The starting design was a nanobody that sat with its CDR2 and CDR3 loops against two helices and the adjoining loops of its target, the alkaline phosphatase synthesis transcriptional regulatory protein PhoP from Syntrophus. All structures here were predicted, and the binding outcomes were computed from them rather than measured.

Target sequence: MTQTGKLILVVDDDPNLRLLLAINLEKAGFKTLEASNGVKALQLLQDHKQDPVPDLIVTDAVMPLLDGYGLIREVRSEPAFSRIPLILLTGNDGGQPVENAIRPDSYQKKPFIFSDLLAKVENLLARV

Starting nanobody: QVQLVESGGSLVQPGGSLRLSCAASGRSISEYSIGWFRQAPGKEREFVAAIAVSVGLTNYADSAKGRFTLSRDNTKNTVYLQMNSLKPDDTAVYYCAAREHLLPPPDPSRWSYWGQGTQVTVSS

Predicted complex (target, then binder):
């Protein structure tokens, strides 16, 4: 209940997975924004006139133009966004060492069932 | 490491247009966000507009929206600021700057490389 209405940005170049995630997150009580790549995600973050800042970002690792690690780097580098929790969806080696500037708060390995992702979302949003 | 040189500043009448150039050397502009700042006499340096060159992501200050347009020419390693509908309040020294991140903060201290500036004067 305290997490109802939180805004989640879903970033994935797969339109079917992106829509499925958005629908299921909305059924769970969240609001969603969607972006098909990291550049469009940055554009959404910059447009603060129309949309509030997201409370959490779920991003795919591999996307055209700006990938998930590049998106993390830009989000972390901006004080206005640097505290937004990030979940990285990975189909490959999600366990590789990465520098702090591009480290997500949580990894979700593909393929996955939605309840596993939802548990990670709820856990990150419950933190103070 | 990257060196920036502005050009194109001049005297122009209100309602007129100018195009400023920011020519880079030493490194490709595609490695940077290139931004324009301006400073009027007695005022703080303020953000005008920027482009993350590699991806084309642009950002404009409210005072520039609808009147100013960024473009790039990678073959000349140059970013342009087209300024239309100029007003006396646009009178300033215009500086180009570069940073290695895509998001363009308006705080000048967040920008690593600077040109020497070009004077724009809007006066009848």
């Amino acid at each position: 209940m305290t997490q109802t209405g939180k805004l989640i940005l879903v970033v994935d170049d797969d339109p079917n997975l992106r829509l499925l995630l958005a629908i299921n997150l909305e059924k769970a009580g969240f609001k969603t924004l969607e972006a098909s790549n990291g550049v469009k995600a940055l554009q959404l973050l910059q447009d603060h006139k129309q949309d509030p800042v997201p409370d959490l970002i779920v991003t795919d690792a591999v996307m055209p133009l700006l990938d998930g690690y590049g998106l993390i780097r830009e989000v972390r580098s901006e004080p206005a966004f640097s505290r937004i929790p990030l979940i990285l969806l990975t189909g490959n080696d999600g366990g590789q060492p990465v520098e702090n500037a591009i480290r997500p708060d949580s990894y979700q390995k593909k393929p996955f069932i939605f309840s596993d992702l939802l548990a990670k979302v709820e856990n990150l949003l419950a933190r103070v | 490491q990257v060196q920036l040189v502005e050009s194109g500043g001049s005297l122009v009448q209100p309602g007129g247009s100018l195009r400023l150039s920011c020519a880079a050397s030493g490194r490709s502009i595609s490695e940077y966000s290139i931004g324009w700042f301006r400073q009027a006499p007695g005022k703080e340096r303020e953000f005008v507009a920027a482009i993350a060159v590699s991806v084309g992501l642009t950002n404009y200050a409210d005072s520039a929206k609808g009147r100013f347009t960024l473009s790039r020419d990678n073959t000349k390693n140059t970013v342009y600021l087209q300024m239309n509908s100029l007003k006396p309040d646009d009178t300033a020294v215009y500086y180009c700057a570069a940073r290695e991140h895509l998001l363009p903060p308006p705080d000048p201290s967040r920008w690593s490389y600077w040109g020497q500036g070009t004077q724009v004067t809007v006066s009848s």

Numbering runs sequentially along each chain, not by an antibody scheme. In CDR3, L102 lay against target L42, L66 and E74, and L103 against target L42, Q46, E74, E78 and F81, both with backbone hydrogen bonds to E74. Binder R110 formed a salt bridge with target E78 and hydrogen-bonded to the S77 backbone. In CDR2, V55 touched target V39, L57 covered target L42 and Q43, and N59 hydrogen-bonded to target Q46. Each mutant was made from, and compared with, the best design so far, called the parent.

V55T+L103M was predicted to diminish binding sharply. The mutant could not be placed reliably, so there were no new contacts to inspect. Threonine would bring a hydroxyl beside the nonpolar target V39, and methionine a more flexible chain between target L42 and F81; either could have been responsible.

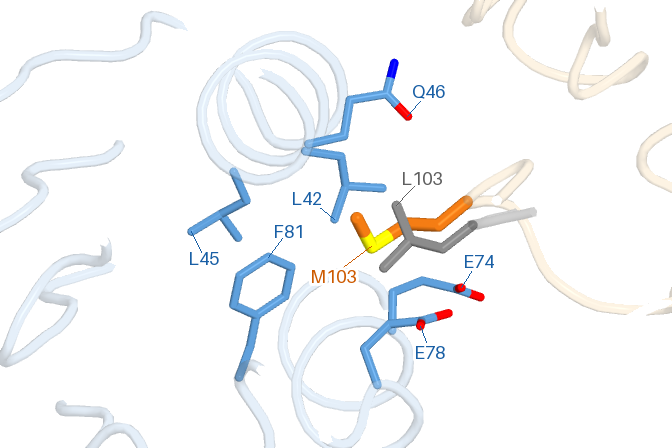
Binder L103M among target L42, Q46, E74 and F81, with the old side chain gray, the new one orange and target residues blue. Only one of the repeated predictions is pictured each time, with dashes for its possible hydrogen bonds; the text follows the consensus of the predictions, so the two can differ.

L57Y+E100D+L103Q was strongly disfavored by the calculation. No dependable binding mode emerged. Binder E100 had made no steady contact, so suspicion falls more on the two leucines, particularly the exchange of L103 for a polar amide beside hydrophobic target side chains.

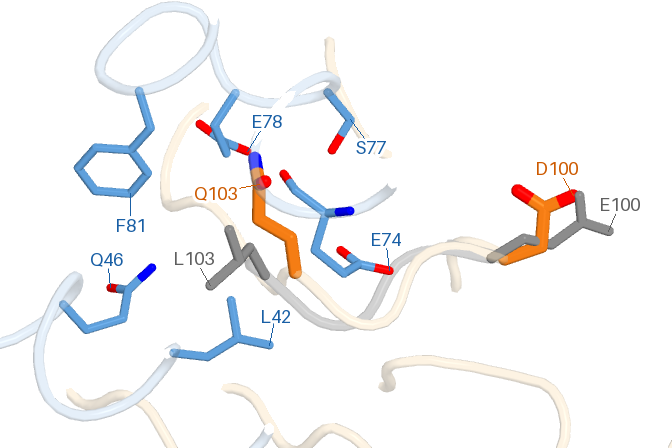
Binder L103Q and E100D, laid onto the parent's pose, near target L42, Q46, E74, S77 and F81.

H101L+P104T was predicted to boost binding and became the parent. Binder H101 had only grazed target E74 and S77, whereas leucine rested against E74. Binder P104 had skimmed target Q46, whereas threonine hydrogen-bonded to it through both backbone and side chain, plausibly helped by having the NH and hydroxyl that proline lacks. Binder N59 lost its bond to Q46, but the T58 backbone bonded to target Q43, and binder R99 and P105 reached target E78.

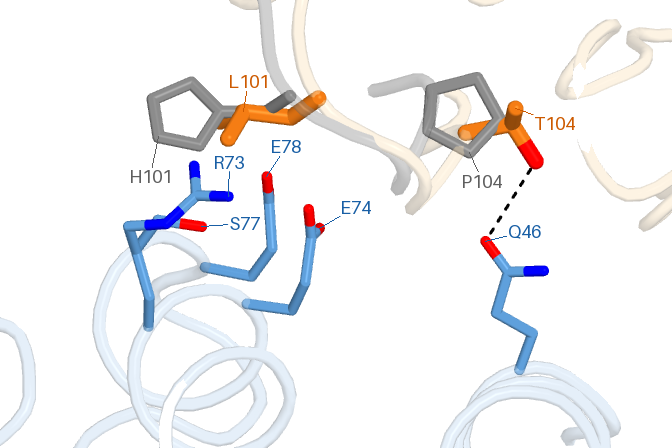
Binder H101L and P104T beside target Q46, E74, S77 and E78.

L57W+L101F+L103T was expected to reduce affinity greatly. The nanobody no longer had a convincing position on the target. Two contacting leucines had become bulky aromatics, while the most widely engaged one had become short and polar, so crowding and lost packing were both possible causes.

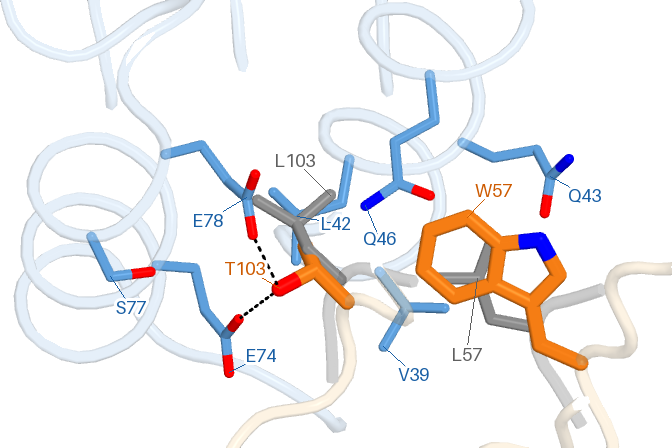
Binder L103T and L57W with target V39, L42, Q43, Q46 and E74.

The calculation disfavored R99Y+P105I. Isoleucine kept the proline's contact with target E78, but tyrosine gave up the arginine's salt bridge to that residue and found no steady partner. Hydrogen bonds from binder T58 to target Q43 and from binder R110 to target S77 also went, suggesting that lost polar contacts outweighed a new touch of binder L101 on S77.

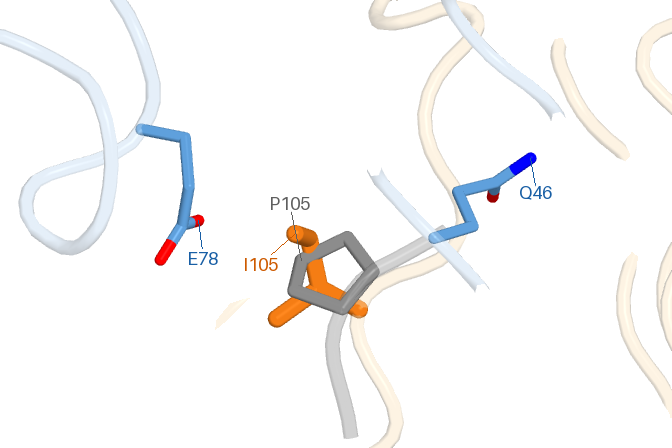
Binder P105I next to target Q46 and E78.

P105K+R110L was predicted to be harmful. Leucine could supply neither the salt bridge to target E78 nor the bond to the S77 backbone, and hardly reached the target. The new lysine lay against E78 without forming a replacement salt bridge, and binder T58 again let go of target Q43. A nearby positive charge apparently did not substitute for the arginine.

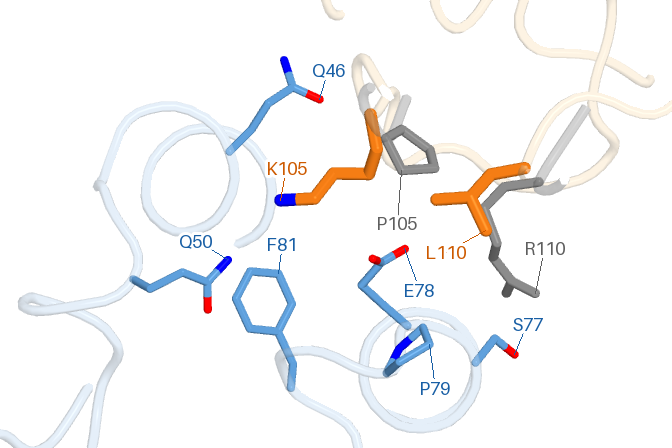
Binder P105K and R110L around target S77, E78, P79 and F81.

L101H+L102F+T104L was expected to enhance affinity and was carried forward. The restored histidine now both leaned on target E74 and hydrogen-bonded to it, which a leucine side chain cannot do. Binder F102 kept its predecessor's contacts. Binder L104 retained the backbone bond to target Q46 and traded the hydroxyl's bond for packing, so that hydroxyl seemed dispensable. Q46 also gained contacts from binder L57 and the T58 backbone. The benefit may have come from closer engagement of both helices, though no single change was isolated.

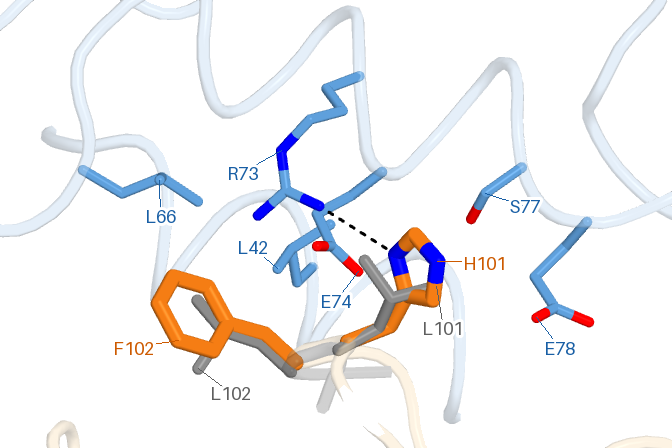
Binder L102F and L101H against target L42, L66, R73 and E74.

For L57Y+F102Y, the prediction was much diminished binding. Both tyrosines touched target V39 and neither touched L42, the hydrophobic residue their predecessors had shared. Target Q46 also lost its contacts with binder T58 and L103. The larger, hydroxyl-bearing rings may have shifted the loops off their seat.

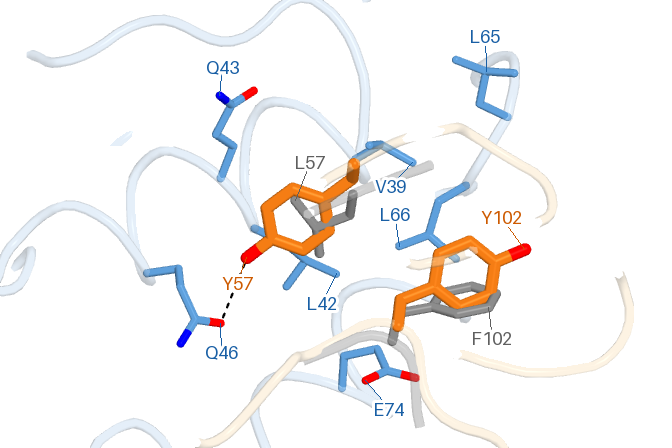
Binder F102Y and L57Y near target V39, L42, Q43, L66 and E74.

H101R+P105G was predicted to be very harmful. The calculation could not settle on a bound arrangement. Arginine might seem a natural partner for target E74, but it is much longer than the histidine that had bonded there. Glycine, meanwhile, removed the ring that had touched target E78 and may have loosened CDR3.

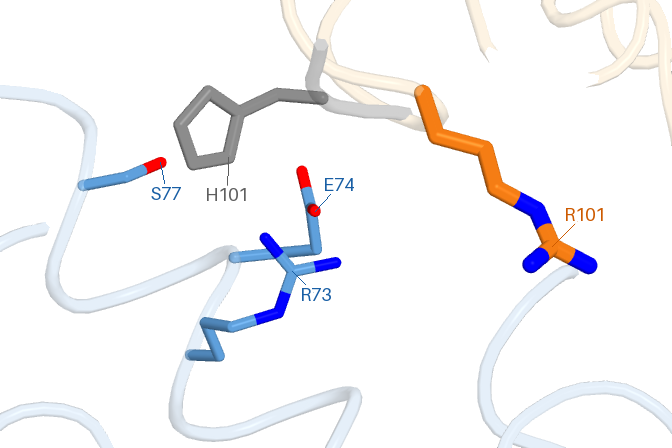
Binder H101R, superimposed on the parent's pose, beside target R73, E74 and S77.

R99K+L103F was favored by the calculation, making it the new parent. Phenylalanine kept all the leucine's packing partners and also reached target L45, although the backbone bond from this position to target E74 disappeared. Lysine lost the salt bridge to target E78 and made no steady contact, while binder R110 lost its bond to target S77 and binder H101 gained contact with target R73. Fuller occupation of the hydrophobic pocket is the likeliest explanation, but the two changes were not tested apart.

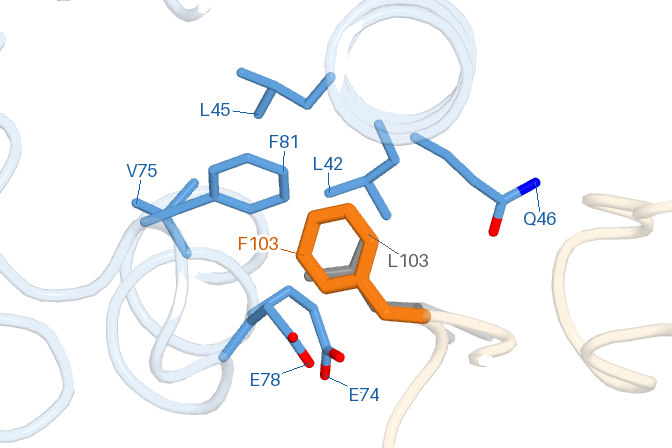
Binder L103F among target L42, L45, Q46, E74, E78 and F81.

A large reduction in affinity was expected from L57P+F103L. No trustworthy complex was obtained. Proline could have distorted CDR2 where it crossed target L42 and Q43, and the return to leucine removed the ring that had reached target L45.

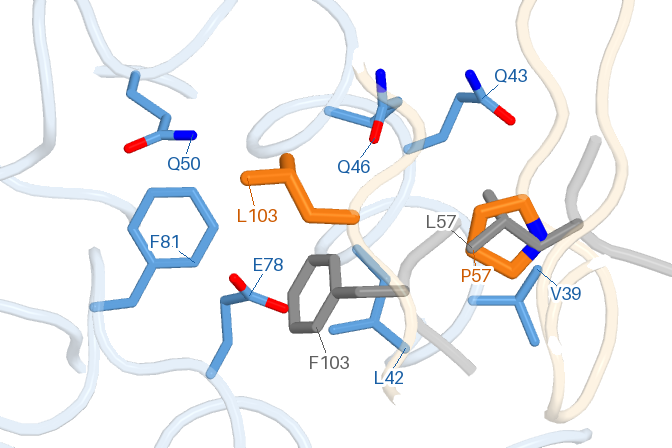
Binder F103L and L57P with target L42, Q43, Q46 and F81.

V55I+F102Y+L104Y was heavily disfavored in the calculation. Each new residue kept its predecessor's contacts, Y104 added packing against target Q46, and only the backbone bond from binder T58 to Q46 was lost. The contacts do not explain so large a drop, though a hydroxyl near target L42 and L66 could be costly to bury.

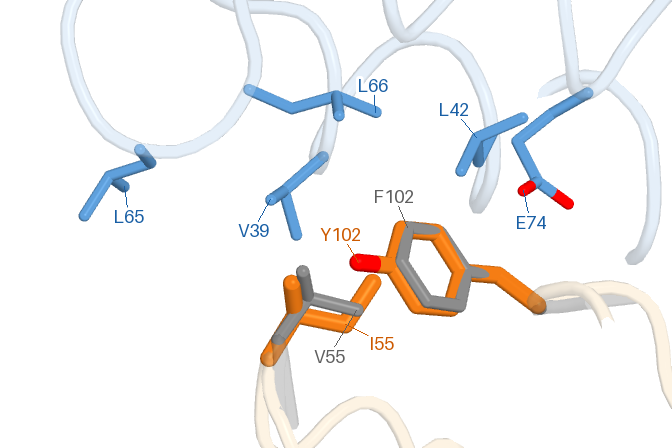
Binder F102Y and V55I beside target V39, L42, L66 and E74.

L57F+H101Y was predicted to diminish binding markedly. Binder F57 left target L42 for Q46, and the T58 backbone lost its bond to Q46. Binder Y101 still lay against target R73 and E74, but without the histidine's hydrogen bond to E74 or its contact with S77. Extra aromatic surface apparently did not repay these losses.

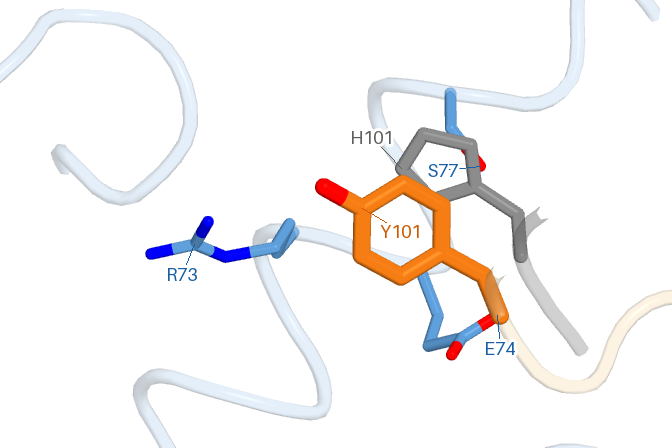
Binder H101Y facing target R73, E74 and S77.

S28T+F102L was predicted to be harmless but no real help, so the parent stayed. Binder position 28, in CDR1, had no steady contact either way. Leucine at 102 matched phenylalanine in touching target L42, L66 and E74 and in its backbone bond to E74. This site therefore seemed content without a ring, hinting that the earlier gain involving L102F owed more to the accompanying changes.

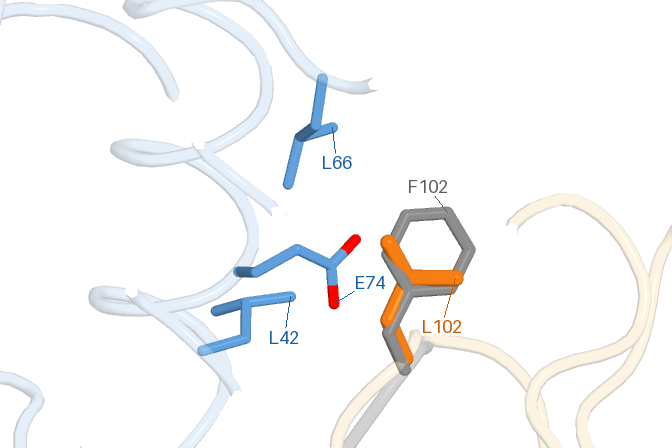
Binder F102L against target L42, L66 and E74.

With F102W+L104Q, affinity was expected to fall steeply. Tryptophan preserved the phenylalanine's contacts, and glutamine even added a side-chain hydrogen bond to target Q46. The losses were next door: binder H101 gave up target R73 and its bond to E74, and binder N59 came away from Q46. The bulky indole may have displaced its neighbor, although the glutamine cannot be excluded.

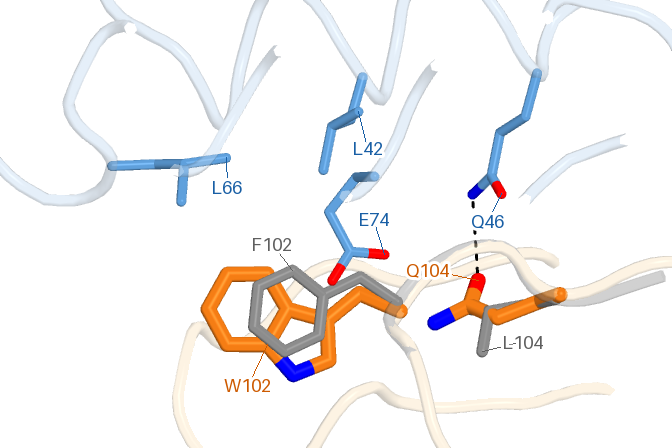
Binder F102W and L104Q with target L42, Q46, L66 and E74.

The calculation strongly disfavored F103L+L104V. Leucine regained the backbone bond to target E74 but stopped packing against L45 and E74, and binder H101 lost its hydrogen bond. Valine kept the backbone bond to target Q46. This again suggested that filling the pocket mattered more than the backbone bond at 103, although a β-branched neighbor might also have strained the loop.

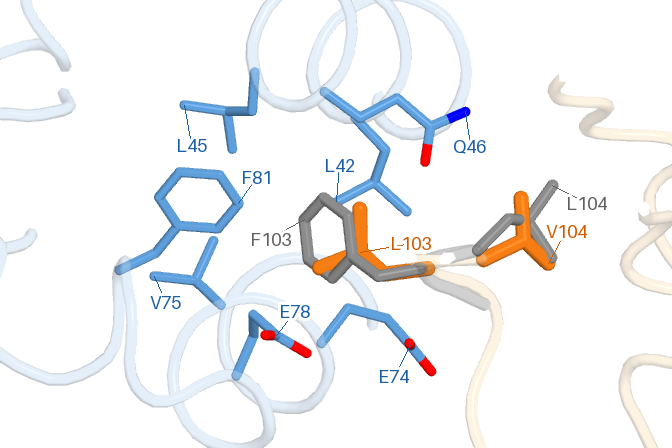
Binder F103L and L104V among target L42, L45, Q46, E74 and F81.

F102L+F103H was predicted to be severely harmful. The mutant found no well-defined place on the target. Since F102L had been tolerated in this parent, histidine was the probable cause: its ring is smaller and more polar than phenylalanine's, a poor match for target L42, L45 and F81.

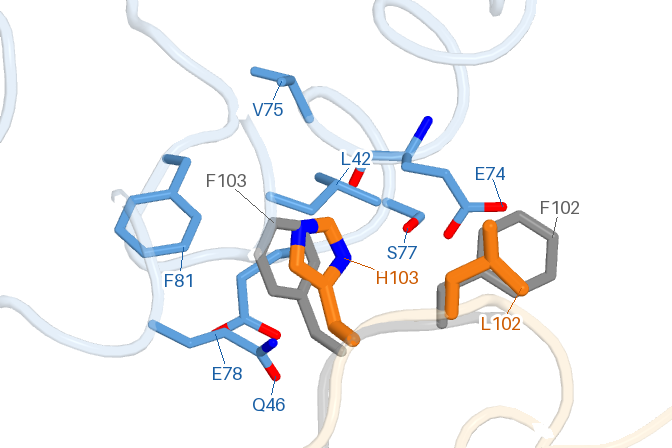
Binder F103H and F102L near target L42, Q46, E74, E78 and F81.

L57F+F102H+F103L was expected to reduce affinity substantially. Binder H102 gained a side-chain bond to target E74 but abandoned L42 and L66, while binder L103 fell short of target L45. Binder F57 kept its contacts and added target Q46, yet binder T58 and H101 lost their hydrogen bonds. New polar contacts, including a salt bridge from binder K99 to target E78, apparently could not offset the lost hydrophobic packing.

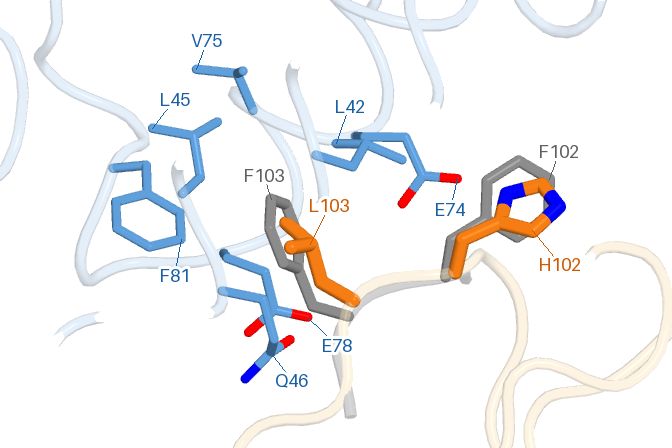
Binder F103L and F102H beside target L42, L45, E74, E78 and F81.

The best design overall was the R99K+L103F mutant, which differed from the start by R99K+L102F+L103F+P104L. It had a confidently modelled interface and was predicted to bind far better than the starting nanobody.

Final sequence: QVQLVESGGSLVQPGGSLRLSCAASGRSISEYSIGWFRQAPGKEREFVAAIAVSVGLTNYADSAKGRFTLSRDNTKNTVYLQMNSLKPDDTAVYYCAAKEHFFLPPDPSRWSYWGQGTQVTVSS

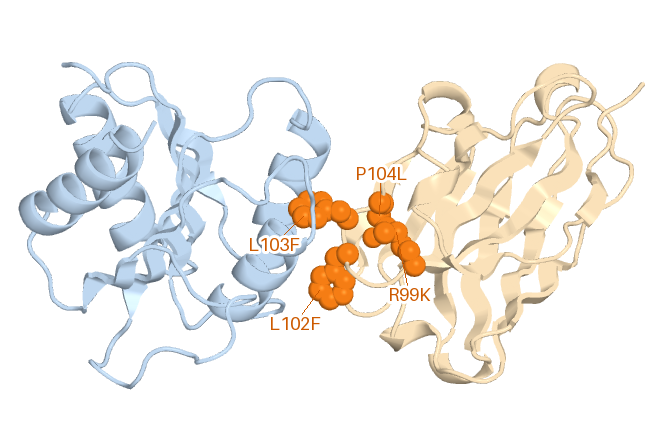
The whole final complex, with the target pale blue, the binder pale orange and side chains that differ from the start as orange spheres.

The predictions favored a binder that covers the hydrophobic patch between the target's helices and hydrogen-bonds along its rim. At binder position 103 they preferred phenylalanine, reaching target L42, L45 and F81; at 102, either leucine or phenylalanine over target L42 and L66. Around that core, the favored design had histidine at 101 bonding to target E74, leucine at 104 and threonine at 58 offering their backbones to target Q46, and arginine at 110 pairing with target E78. In CDR2, aliphatic V55 and L57 covered target V39, L42 and Q43.

The disfavored mutants carried polar or smaller residues at 103, tyrosine, tryptophan or histidine at 102, aromatics or proline at 57, or larger residues at 101, or they lacked P105 or R110. Those changes always came in combination, so each warning is an inference. Taken together, they suggest that an added hydrogen bond or salt bridge is unlikely to help if it unsettles the nonpolar core or its neighbors.